# Mutating an antibody Fv against a Bet v I/Major latex protein domain

The target was a Bet v I/Major latex protein domain-containing protein from Liliopsida.

Target sequence: MKGTLCHELEVGLPAGELWEVYGTLRLAQLVVELVPHVLQKVDIVEGDGGVGTVLHLTFPAGDGPQYYKEKYVKVDDENRVKEATVVEGGYLEIGFLSFLVRLEIIDKEEGVSSIIRSTIEYEVDEEHAGNASIVNTAAVAAIAEAVSGHLMKEKNSASN

Starting Fv, numbered sequentially along each chain: VH: QVQLVQSGAEVKKPGSSVKVSCKASGGIFSTDWHSWVRQAPGQGLEYLGWIVPHNSETKYNEKFKGRVTITADKSTSTAYMELSSLRSEDTAVYYCARGTVGIFGGYYALEYWGQGTMVTVSS VL: DVVMTQSPLSLPVTLGQPASISCRSSQSLKDVWGVNDLYWFQQRPGQSPRRLIYKASNRASGVPDRFSGSGSGTDFTLKISRVEAEDVGVYYCMQALQDPYTFGQGTKLEIK

The predicted pose of the binder on its target:
Amino acid sequence: MKGTLCHELEVGLPAGELWEVYGTLRLAQLVVELVPHVLQKVDIVEGDGGVGTVLHLTFPAGDGPQYYKEKYVKVDDENRVKEATVVEGGYLEIGFLSFLVRLEIIDKEEGVSSIIRSTIEYEVDEEHAGNASIVNTAAVAAIAEAVSGHLMKEKNSASN
Amino acid sequence: QVQLVQSGAEVKKPGSSVKVSCKASGGIFSTDWHSWVRQAPGQGLEYLGWIVPHNSETKYNEKFKGRVTITADKSTSTAYMELSSLRSEDTAVYYCARGTVGIFGGYYALEYWGQGTMVTVSS
Amino acid sequence: DVVMTQSPLSLPVTLGQPASISCRSSQSLKDVWGVNDLYWFQQRPGQSPRRLIYKASNRASGVPDRFSGSGSGTDFTLKISRVEAEDVGVYYCMQALQDPYTFGQGTKLEIK
């Protein structure tokens, strides 16, 4: 059973400024800082933020798995697209055959506003098809709100 | 620091409707889990339903047979609960409560509570 | 609906002594991850409820360490290692695995 979910947030920030966070390891650092109920800790297992980077993500106690590892399989600076797939633990332990997050920064009004698009693509084996119901966009939505809010605050402080 | 401030007490006649507001400050309103719970005088707690504003997902306790409507206004960071066709047994304190939606399909329920809104239904 | 049954419903306790409250669900509260969707709340007289324990055993922020939650599946326990005067109130368990979320009947804790 395959599925796809998508969340979009319109933000009054230039795409380049958003991509400096979303397209790099800065994103994971900010998520830990801004939304610790989503991600408790991140460790770099391999890589420097490009394709092939492997992250060990530690989640808050009392919900879901303790951790999983994800690998960056696409980092496209030209089109502002980053894709990460789960390679160990987490969803793979409960019958998911694949779990991929695509993060996109899309110009809406060049130099002024952008859209943060977060897409989740997954496949669950037939024996565990009911587990697809746990997939939601809550985390990616919370991250988009927190990161964009943080960057807006920084921009306003620096404009003087 | 999350704070939830509810609208004031209301006295209603049977058959009318009431709409209780819950204004949130702090946290991330659009992605948080917004719940409503009531407590009749001298009684326990009863769950009414919830909304997650970012995708407009809602769920209601079927005991109320469609009399409950829960909405949210992201621009004002305010959640609402409307109860229609009021009866005397709907007399209760109505609470809003806020939690976070878990990234693994669960909810961290009811972390912050509003002060409560007394709704009295009498003829 | 998942039925939540608390015992005792009334709990008089001597100040400084331990207290224990039981909560039983009509079905397992484990989710797909094996996490128990069980919560404990405290309601002091005249106040809104306050979350004490989330996901069966995790103490909420600001809750004293004399409060602890344990249990799994269908049987859960809230313990207070040393009851203090401010612990007077009603304690509720709640399941959040299946809609509608349901509470136990409440346990009234009093100092005798």
């Amino acid at each position: 059973m395959k599925g796809t979910l998508c969340h979009e947030l319109e933000v009054g920030l230039p795409a380049g400024e958003l991509w400096e966070v979303y397209g790099t390891l800065r994103l994971a650092q900010l998520v830990v800082e801004l939304v610790p109920h989503v991600l408790q800790k991140v460790d770099i297992v391999e890589g420097d933020g490009g394709v092939g980077t492997v992250l060990h993500l530690t989640f808050p106690a009392g919900d879901g798995p303790q951790y999983y590892k994800e690998k960056y399989v696409k980092v496209d600076d030209e089109n502002r697209v980053k894709e990460a797939t789960v390679v160990e633990g987490g969803y793979l332990e409960i019958g998911f055959l694949s779990f991929l997050v695509r993060l996109e920064i899309i110009d809406k009004e060049e130099g002024v506003s952008s859209i943060i698009r977060s897409t989740i693509e997954y496949e669950v084996d037939e024996e565990h098809a009911g587990n697809a119901s746990i997939v939601n966009t809550a985390a990616v939505a919370a991250i988009a709100e927190a990161v964009s809010g943080h960057l807006m605050k920084e921009k306003n402080s620096a404009s003087n | 620091q999350v704070q939830l401030v509810q609208s004031g007490a209301e006295v209603k006649k049977p058959g009318s409707s009431v709409k209780v507001s819950c204004k949130a400050s702090g946290g991330i309103f659009s992605t948080d889990w917004h719940s409503w719970v009531r407590q009749a005088p001298g009684q326990g707690l009863e769950y009414l339903g919830w909304i997650v504003p970012h995708n407009s997902e809602t769920k209601y306790n079927e005991k109320f047979k469609g009399r409950v409507t829960i909405t949210a206004d992201k621009s004002t960071s305010t959640a609402y609960m409307e109860l229609s066709s009021l009866r005397s047994e709907d007399t209760a304190v109505y609470y809003c409560a806020r939690g976070t939606v878990g990234i693994f399909g669960g909810y961290y329920a009811l972390e912050y509570w509003g002060q409560g809104t007394m709704v009295t239904v009498s003829s | 609906d998942v039925v939540m049954t608390q015992s005792p419903l009334s709990l008089p306790v001597t100040l400084g002594q331990p207290a224990s409250i039981s909560c039983r669900s009509s079905q397992s509260l484990k989710d797909v991850w094996g996490v128990n969707d069980l919560y404990w709340f405290q309601q002091r007289p005249g106040q809104s409820p306050r979350r004490l324990i989330y996901k069966a055993s995790n103490r909420a922020s600001g809750v004293p360490d004399r409060f602890s939650g344990s249990g799994s599946g269908t049987d859960f326990t809230l313990k207070i290692s040393r009851v203090e005067a401010e612990d007077v109130g009603v304690y509720y368990c709640m399941q959040a695995l299946q809609d509608p979320y349901t509470f136990g009947q409440g346990t009234k804790l009093e100092i005798k």

The structures and binding effects described here are computed predictions, with no measurements behind them.

## Trial 1: VL W33Y

The VL W33Y mutant was predicted to bind about as well as the starting design, which remained the baseline. In CDR-L1, tryptophan lay against target G64, P65, G90, Y91, I94 and I134. The smaller tyrosine no longer reached G90 or Y91, suggesting that the full indole ring was dispensable.

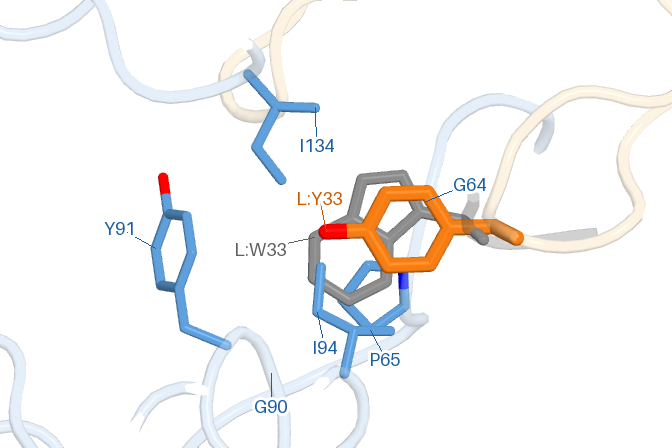
VL W33Y, with the old side chain gray, the new one orange, and target residues including P65, Y91 and I134 blue. These views use one predicted model apiece and draw its polar contacts as dashes; a bond that most other predictions lack is treated as absent in the text.

## Trial 2: VH H54Y

Introducing VH H54Y greatly raised predicted affinity, and this variant became the baseline. The CDR-H2 histidine had hydrogen-bonded to target T137 and touched A138 and A141. Tyrosine kept those interactions, added packing against H7 and T137, and hydrogen-bonded to the A138 backbone. Its longer, hydroxyl-tipped side chain probably suited a patch offering both nonpolar surface and polar partners.

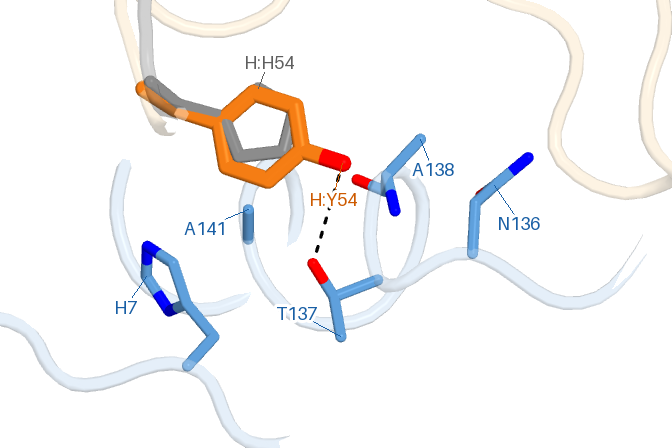
VH H54Y beside target H7, T137, A138 and A141.

## Trial 3: VH T100R

Computed binding strength for VH T100R was about level with the baseline, so threonine stayed. Both residues rested against target H37 from CDR-H3, and arginine's length and positive charge found no new partner.

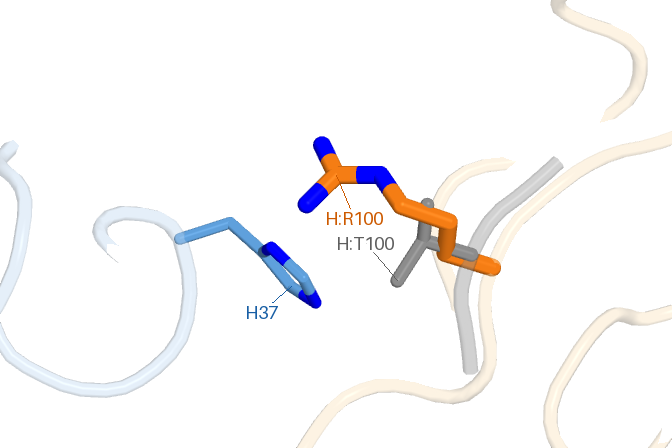
VH T100R next to target H37.

## Trial 4: VH T100Y

Taken on its own, VH T100Y appeared neutral for predicted binding and was not kept. The aromatic ring also met only target H37, a contact that seemed undemanding about side-chain chemistry.

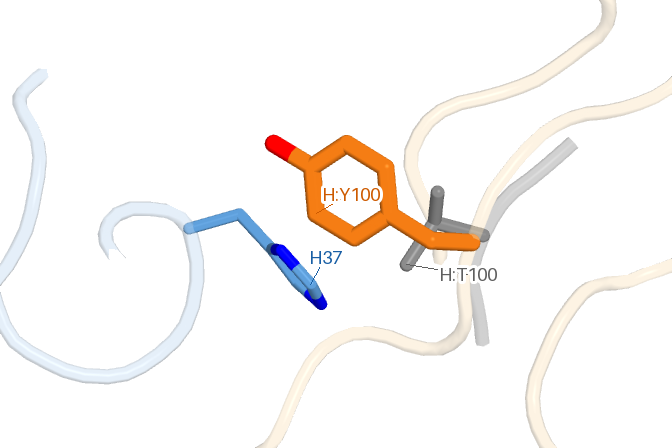
VH T100Y next to target H37.

## Trial 5: VH Y54Q and VH G102N

Relative to the baseline, VH Y54Q with VH G102N was predicted to disfavor complex formation, and both were dropped. Glutamine retained the target H7 contact and T137 hydrogen bond but lost A138 and A141. In CDR-H3, asparagine traded glycine's backbone hydrogen bond to target N136 for a bond to D63. The salt bridge from framework residue VH K74 to target E145 also disappeared. Either mutation could have been responsible for the decline.

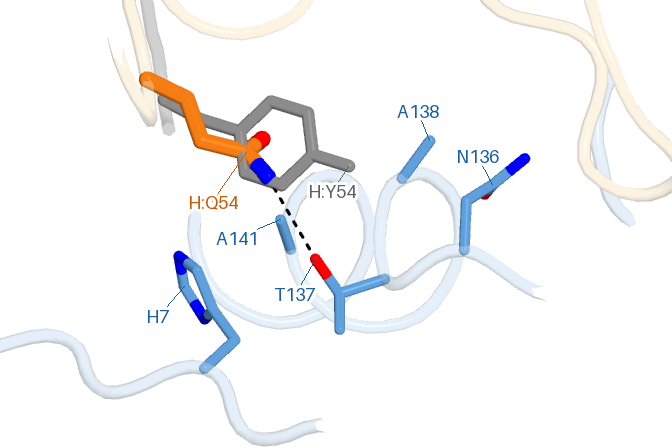
VH Y54Q with target H7, T137, A138 and A141.

## Trial 6: VL W33Q and VL K55S

Applied to the baseline, VL W33Q and VL K55S strongly disfavored modelled binding and were discarded. Of tryptophan's broad footprint, glutamine preserved only target I134. In CDR-L2, lysine had grazed target G62, whereas serine grazed D63. Farther away, VH I28 and VH K74 lost their hold on target E145. Reduced packing may have mattered, but the two mutations' effects could not be separated.

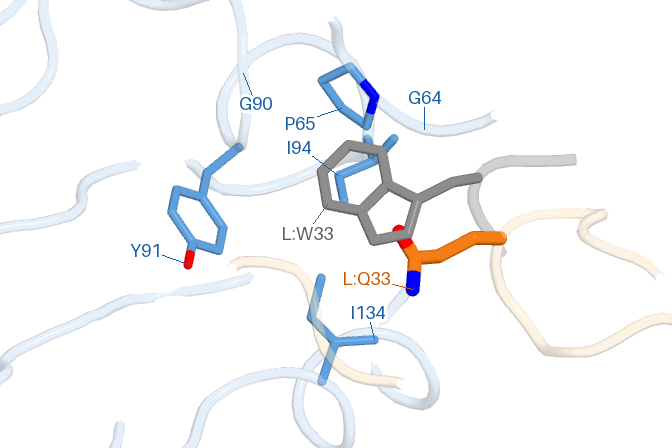
VL W33Q among target P65, Y91, I94 and I134.

## Trial 7: VL W33M

The VL W33M mutant was expected to bind much like the baseline, which stood. Methionine covered only target P65 and I94, while VH F104 picked up G90, one of tryptophan's former partners. Such adjustments may have offset the smaller hydrophobic footprint.

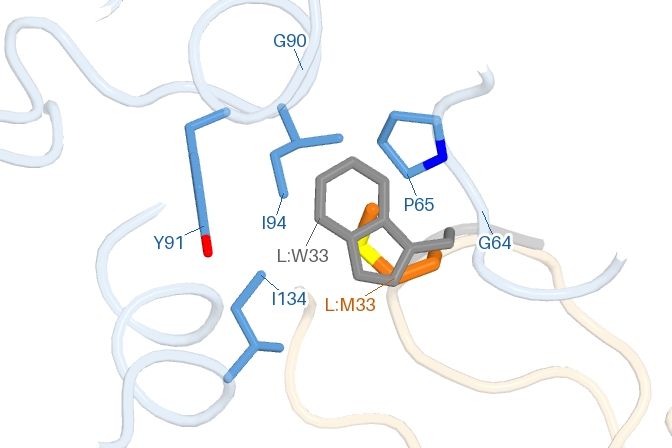
VL W33M near target P65, G90 and I94.

## Trial 8: VH Y54V

Introducing VH Y54V sharply lowered predicted affinity, so tyrosine stayed. Valine made no lasting contact, giving up the packing on target H7, T137, A138 and A141 along with tyrosine's hydrogen bonds. The salt bridge between VH K74 and target E145 went too. The short, branched side chain apparently could not span the gap.

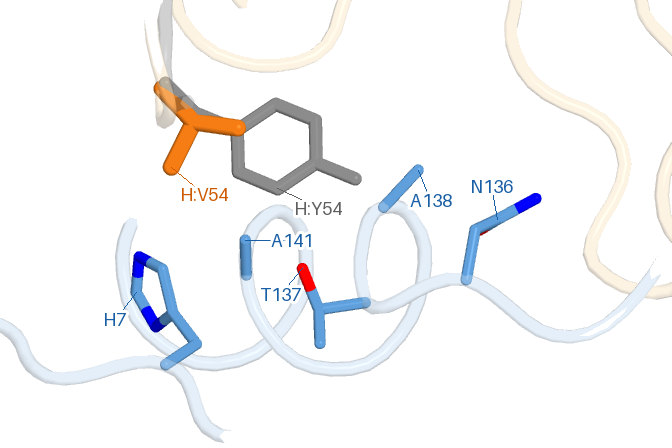
VH Y54V with target H7, T137, A138 and A141.

## Trial 9: VH I103W

Computed binding strength for VH I103W was far higher, making it the new baseline. This CDR-H3 isoleucine had touched target V38, F59 and A139. Tryptophan gave up A139 but extended to L39, L57, Y68 and I143, hydrogen-bonding to Y68 and, through its backbone, to D63. The indole likely filled a hydrophobic pocket more completely while supplying a polar NH that isoleucine's side chain lacked.

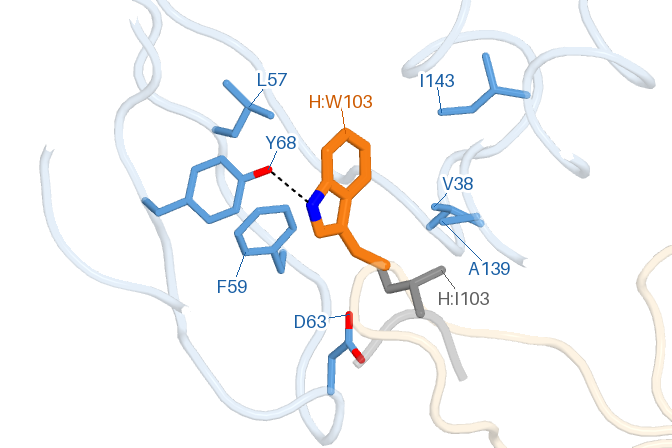
VH I103W among target V38, L57, F59, Y68 and I143.

## Trial 10: VH Y108N

On its own, VH Y108N appeared neutral for modelled binding and was not adopted. The CDR-H3 tyrosine had lain against target G62 and D63 and hydrogen-bonded to the A61 and D63 backbone. Asparagine made no persistent contact. The contacts did not explain why this loss cost so little.

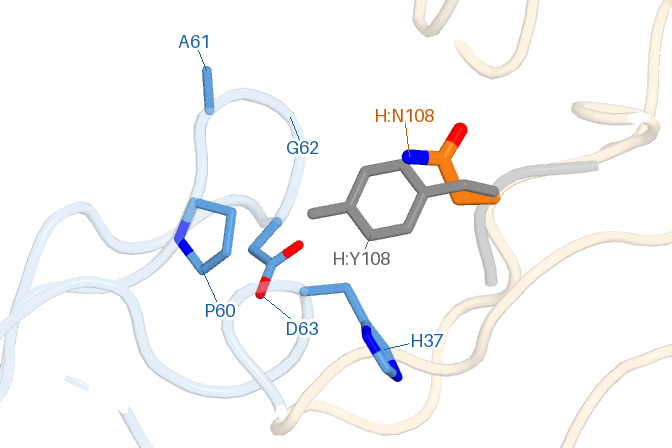
VH Y108N beside target A61, G62 and D63.

## Trial 11: VH W33E and VL D37N

Together, VH W33E and VL D37N were predicted to favor complex formation, and both joined the baseline. Neither position, in CDR-H1 and CDR-L1 respectively, consistently touched the target before or after, so contacts offered no explanation. An indirect effect on loop shape or charge distribution was possible, and neither mutation could be credited alone.

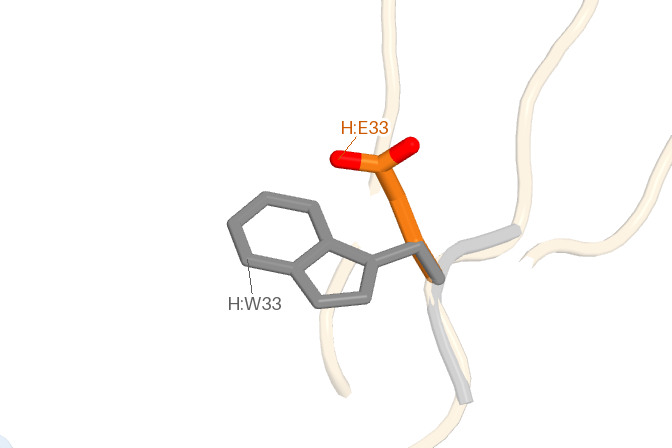
VH W33E, with no target residue close enough to draw.

## Trial 12: VH T100R and VH W103F

Applied to the baseline, VH T100R and VH W103F left predicted binding about the same, and neither was retained. Arginine added a hydrogen bond to target H37. Phenylalanine still met V38, L57, F59 and Y68 but lost L39, I143 and the Y68 hydrogen bond. A smaller aromatic ring may have sufficed, or arginine may have compensated.

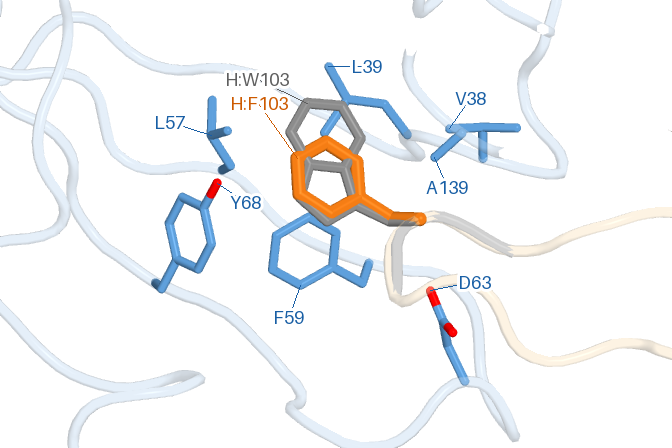
VH W103F among target V38, L39, L57, F59 and Y68.

## Trial 13: VH Y54I and VH G102Y

The mutant carrying VH Y54I and VH G102Y was expected to bind much less avidly than the baseline and was set aside. Isoleucine touched target H7 and A141 but could not reproduce the hydrogen bonds to T137 and A138. The new tyrosine pressed against target D63, which glycine had only brushed, while VH W103 lost its hydrogen bond to that residue. Both missing polar contacts and loop crowding were plausible causes.

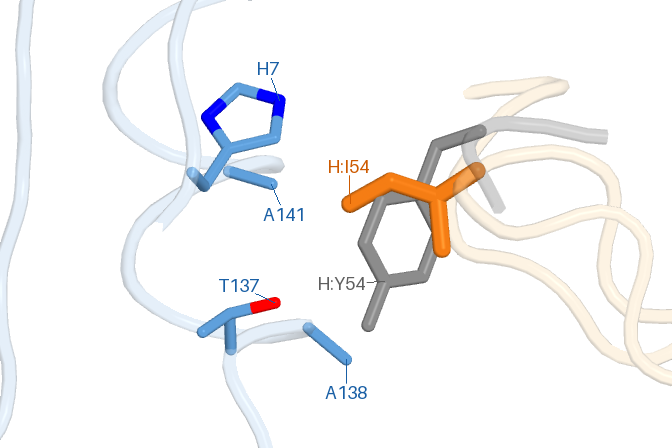
VH Y54I with target H7, T137, A138 and A141.

## Trial 14: VH F104L and VH Y107K

Introducing VH F104L and VH Y107K into CDR-H3 lowered predicted affinity, leaving the baseline unchanged. Leucine kept phenylalanine's contacts with target F59, P65, Y68 and Y91 but lost the packing and backbone hydrogen bond at D63. Lysine lost tyrosine's faint contact with target A138. The loop may have seated less well, through either mutation or both.

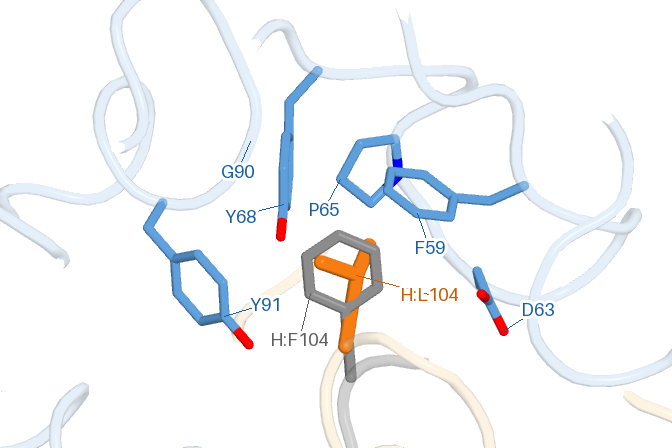
VH F104L near target F59, D63, P65, Y68 and Y91.

## Trial 15: VL W33K

Computed binding strength for VL W33K roughly matched the baseline, so tryptophan remained. Lysine kept only target I134 from the original packing but hydrogen-bonded to the D63 backbone, and VH W103 changed some of its pocket contacts. The new polar interaction may have balanced the lost hydrophobic surface.

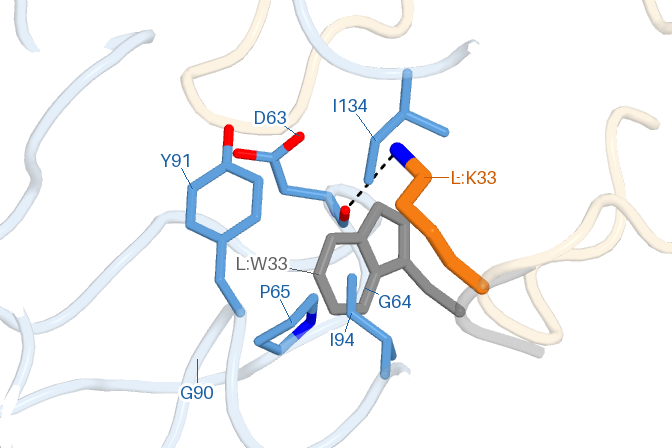
VL W33K beside target D63, P65, I94 and I134.

## Trial 16: VH G102K

Taken alone, VH G102K was predicted to disfavor binding and was not kept. Glycine had skimmed target V38, D63 and A139. Lysine lay against D63 without forming a salt bridge, while VH W103 lost target L39 and VH K74 lost target E145. Added bulk probably nudged the interface out of position.

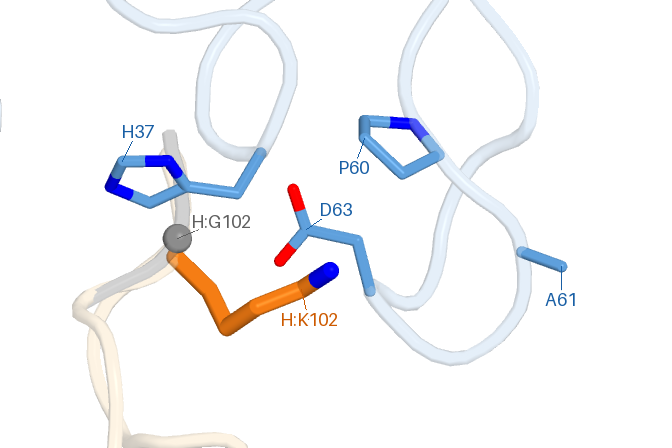
VH G102K near target H37, P60, A61 and D63.

## The final design

The best design came from trial 11 and carried VH W33E, VH H54Y, VH I103W and VL D37N. It was predicted to bind far better than the start, with a confidently modelled interface.

Final sequences: VH: QVQLVQSGAEVKKPGSSVKVSCKASGGIFSTDEHSWVRQAPGQGLEYLGWIVPYNSETKYNEKFKGRVTITADKSTSTAYMELSSLRSEDTAVYYCARGTVGWFGGYYALEYWGQGTMVTVSS VL: DVVMTQSPLSLPVTLGQPASISCRSSQSLKDVWGVNNLYWFQQRPGQSPRRLIYKASNRASGVPDRFSGSGSGTDFTLKISRVEAEDVGVYYCMQALQDPYTFGQGTKLEIK

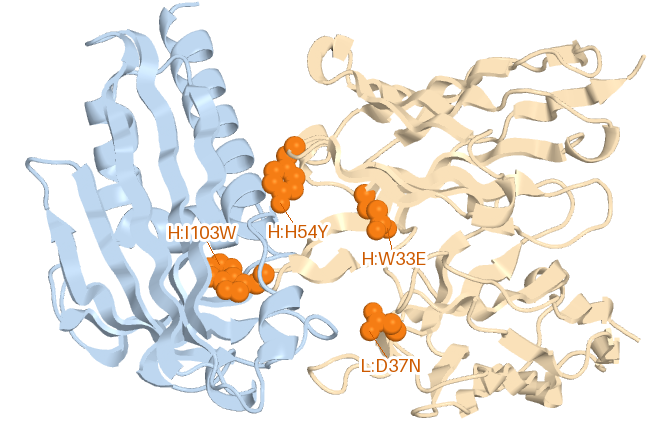
The final complex, with the target pale blue, the binder pale orange and side chains that differ from the start as orange spheres.

## What this target wants from a binder

The predictions favored two aromatic anchors. Tyrosine at VH 54 combined packing with hydrogen bonds around target T137 and A138. Tryptophan at VH 103 filled the hydrophobic pocket around target V38, L57, F59 and Y68, although phenylalanine was comparable alongside VH T100R. Supporting contacts ran from VH F104 to target F59 and Y91, and from VH S30 and VH K74 to target E145. VH W33E and VL D37N were favored as a pair despite making no steady contact.

There was more freedom at VH 100, which accepted arginine or tyrosine, at VH 108, which accepted asparagine, and at VL 33, which accepted tyrosine, methionine or lysine. A broad footprint did not necessarily make a residue essential.

The predictions argued against pairing VL W33Q with VL K55S, or VH F104L with VH Y107K. They also favored keeping glycine at VH 102 and avoiding a short aliphatic side chain at VH 54: every variant that replaced that glycine or the VH 54 tyrosine was predicted to bind more weakly.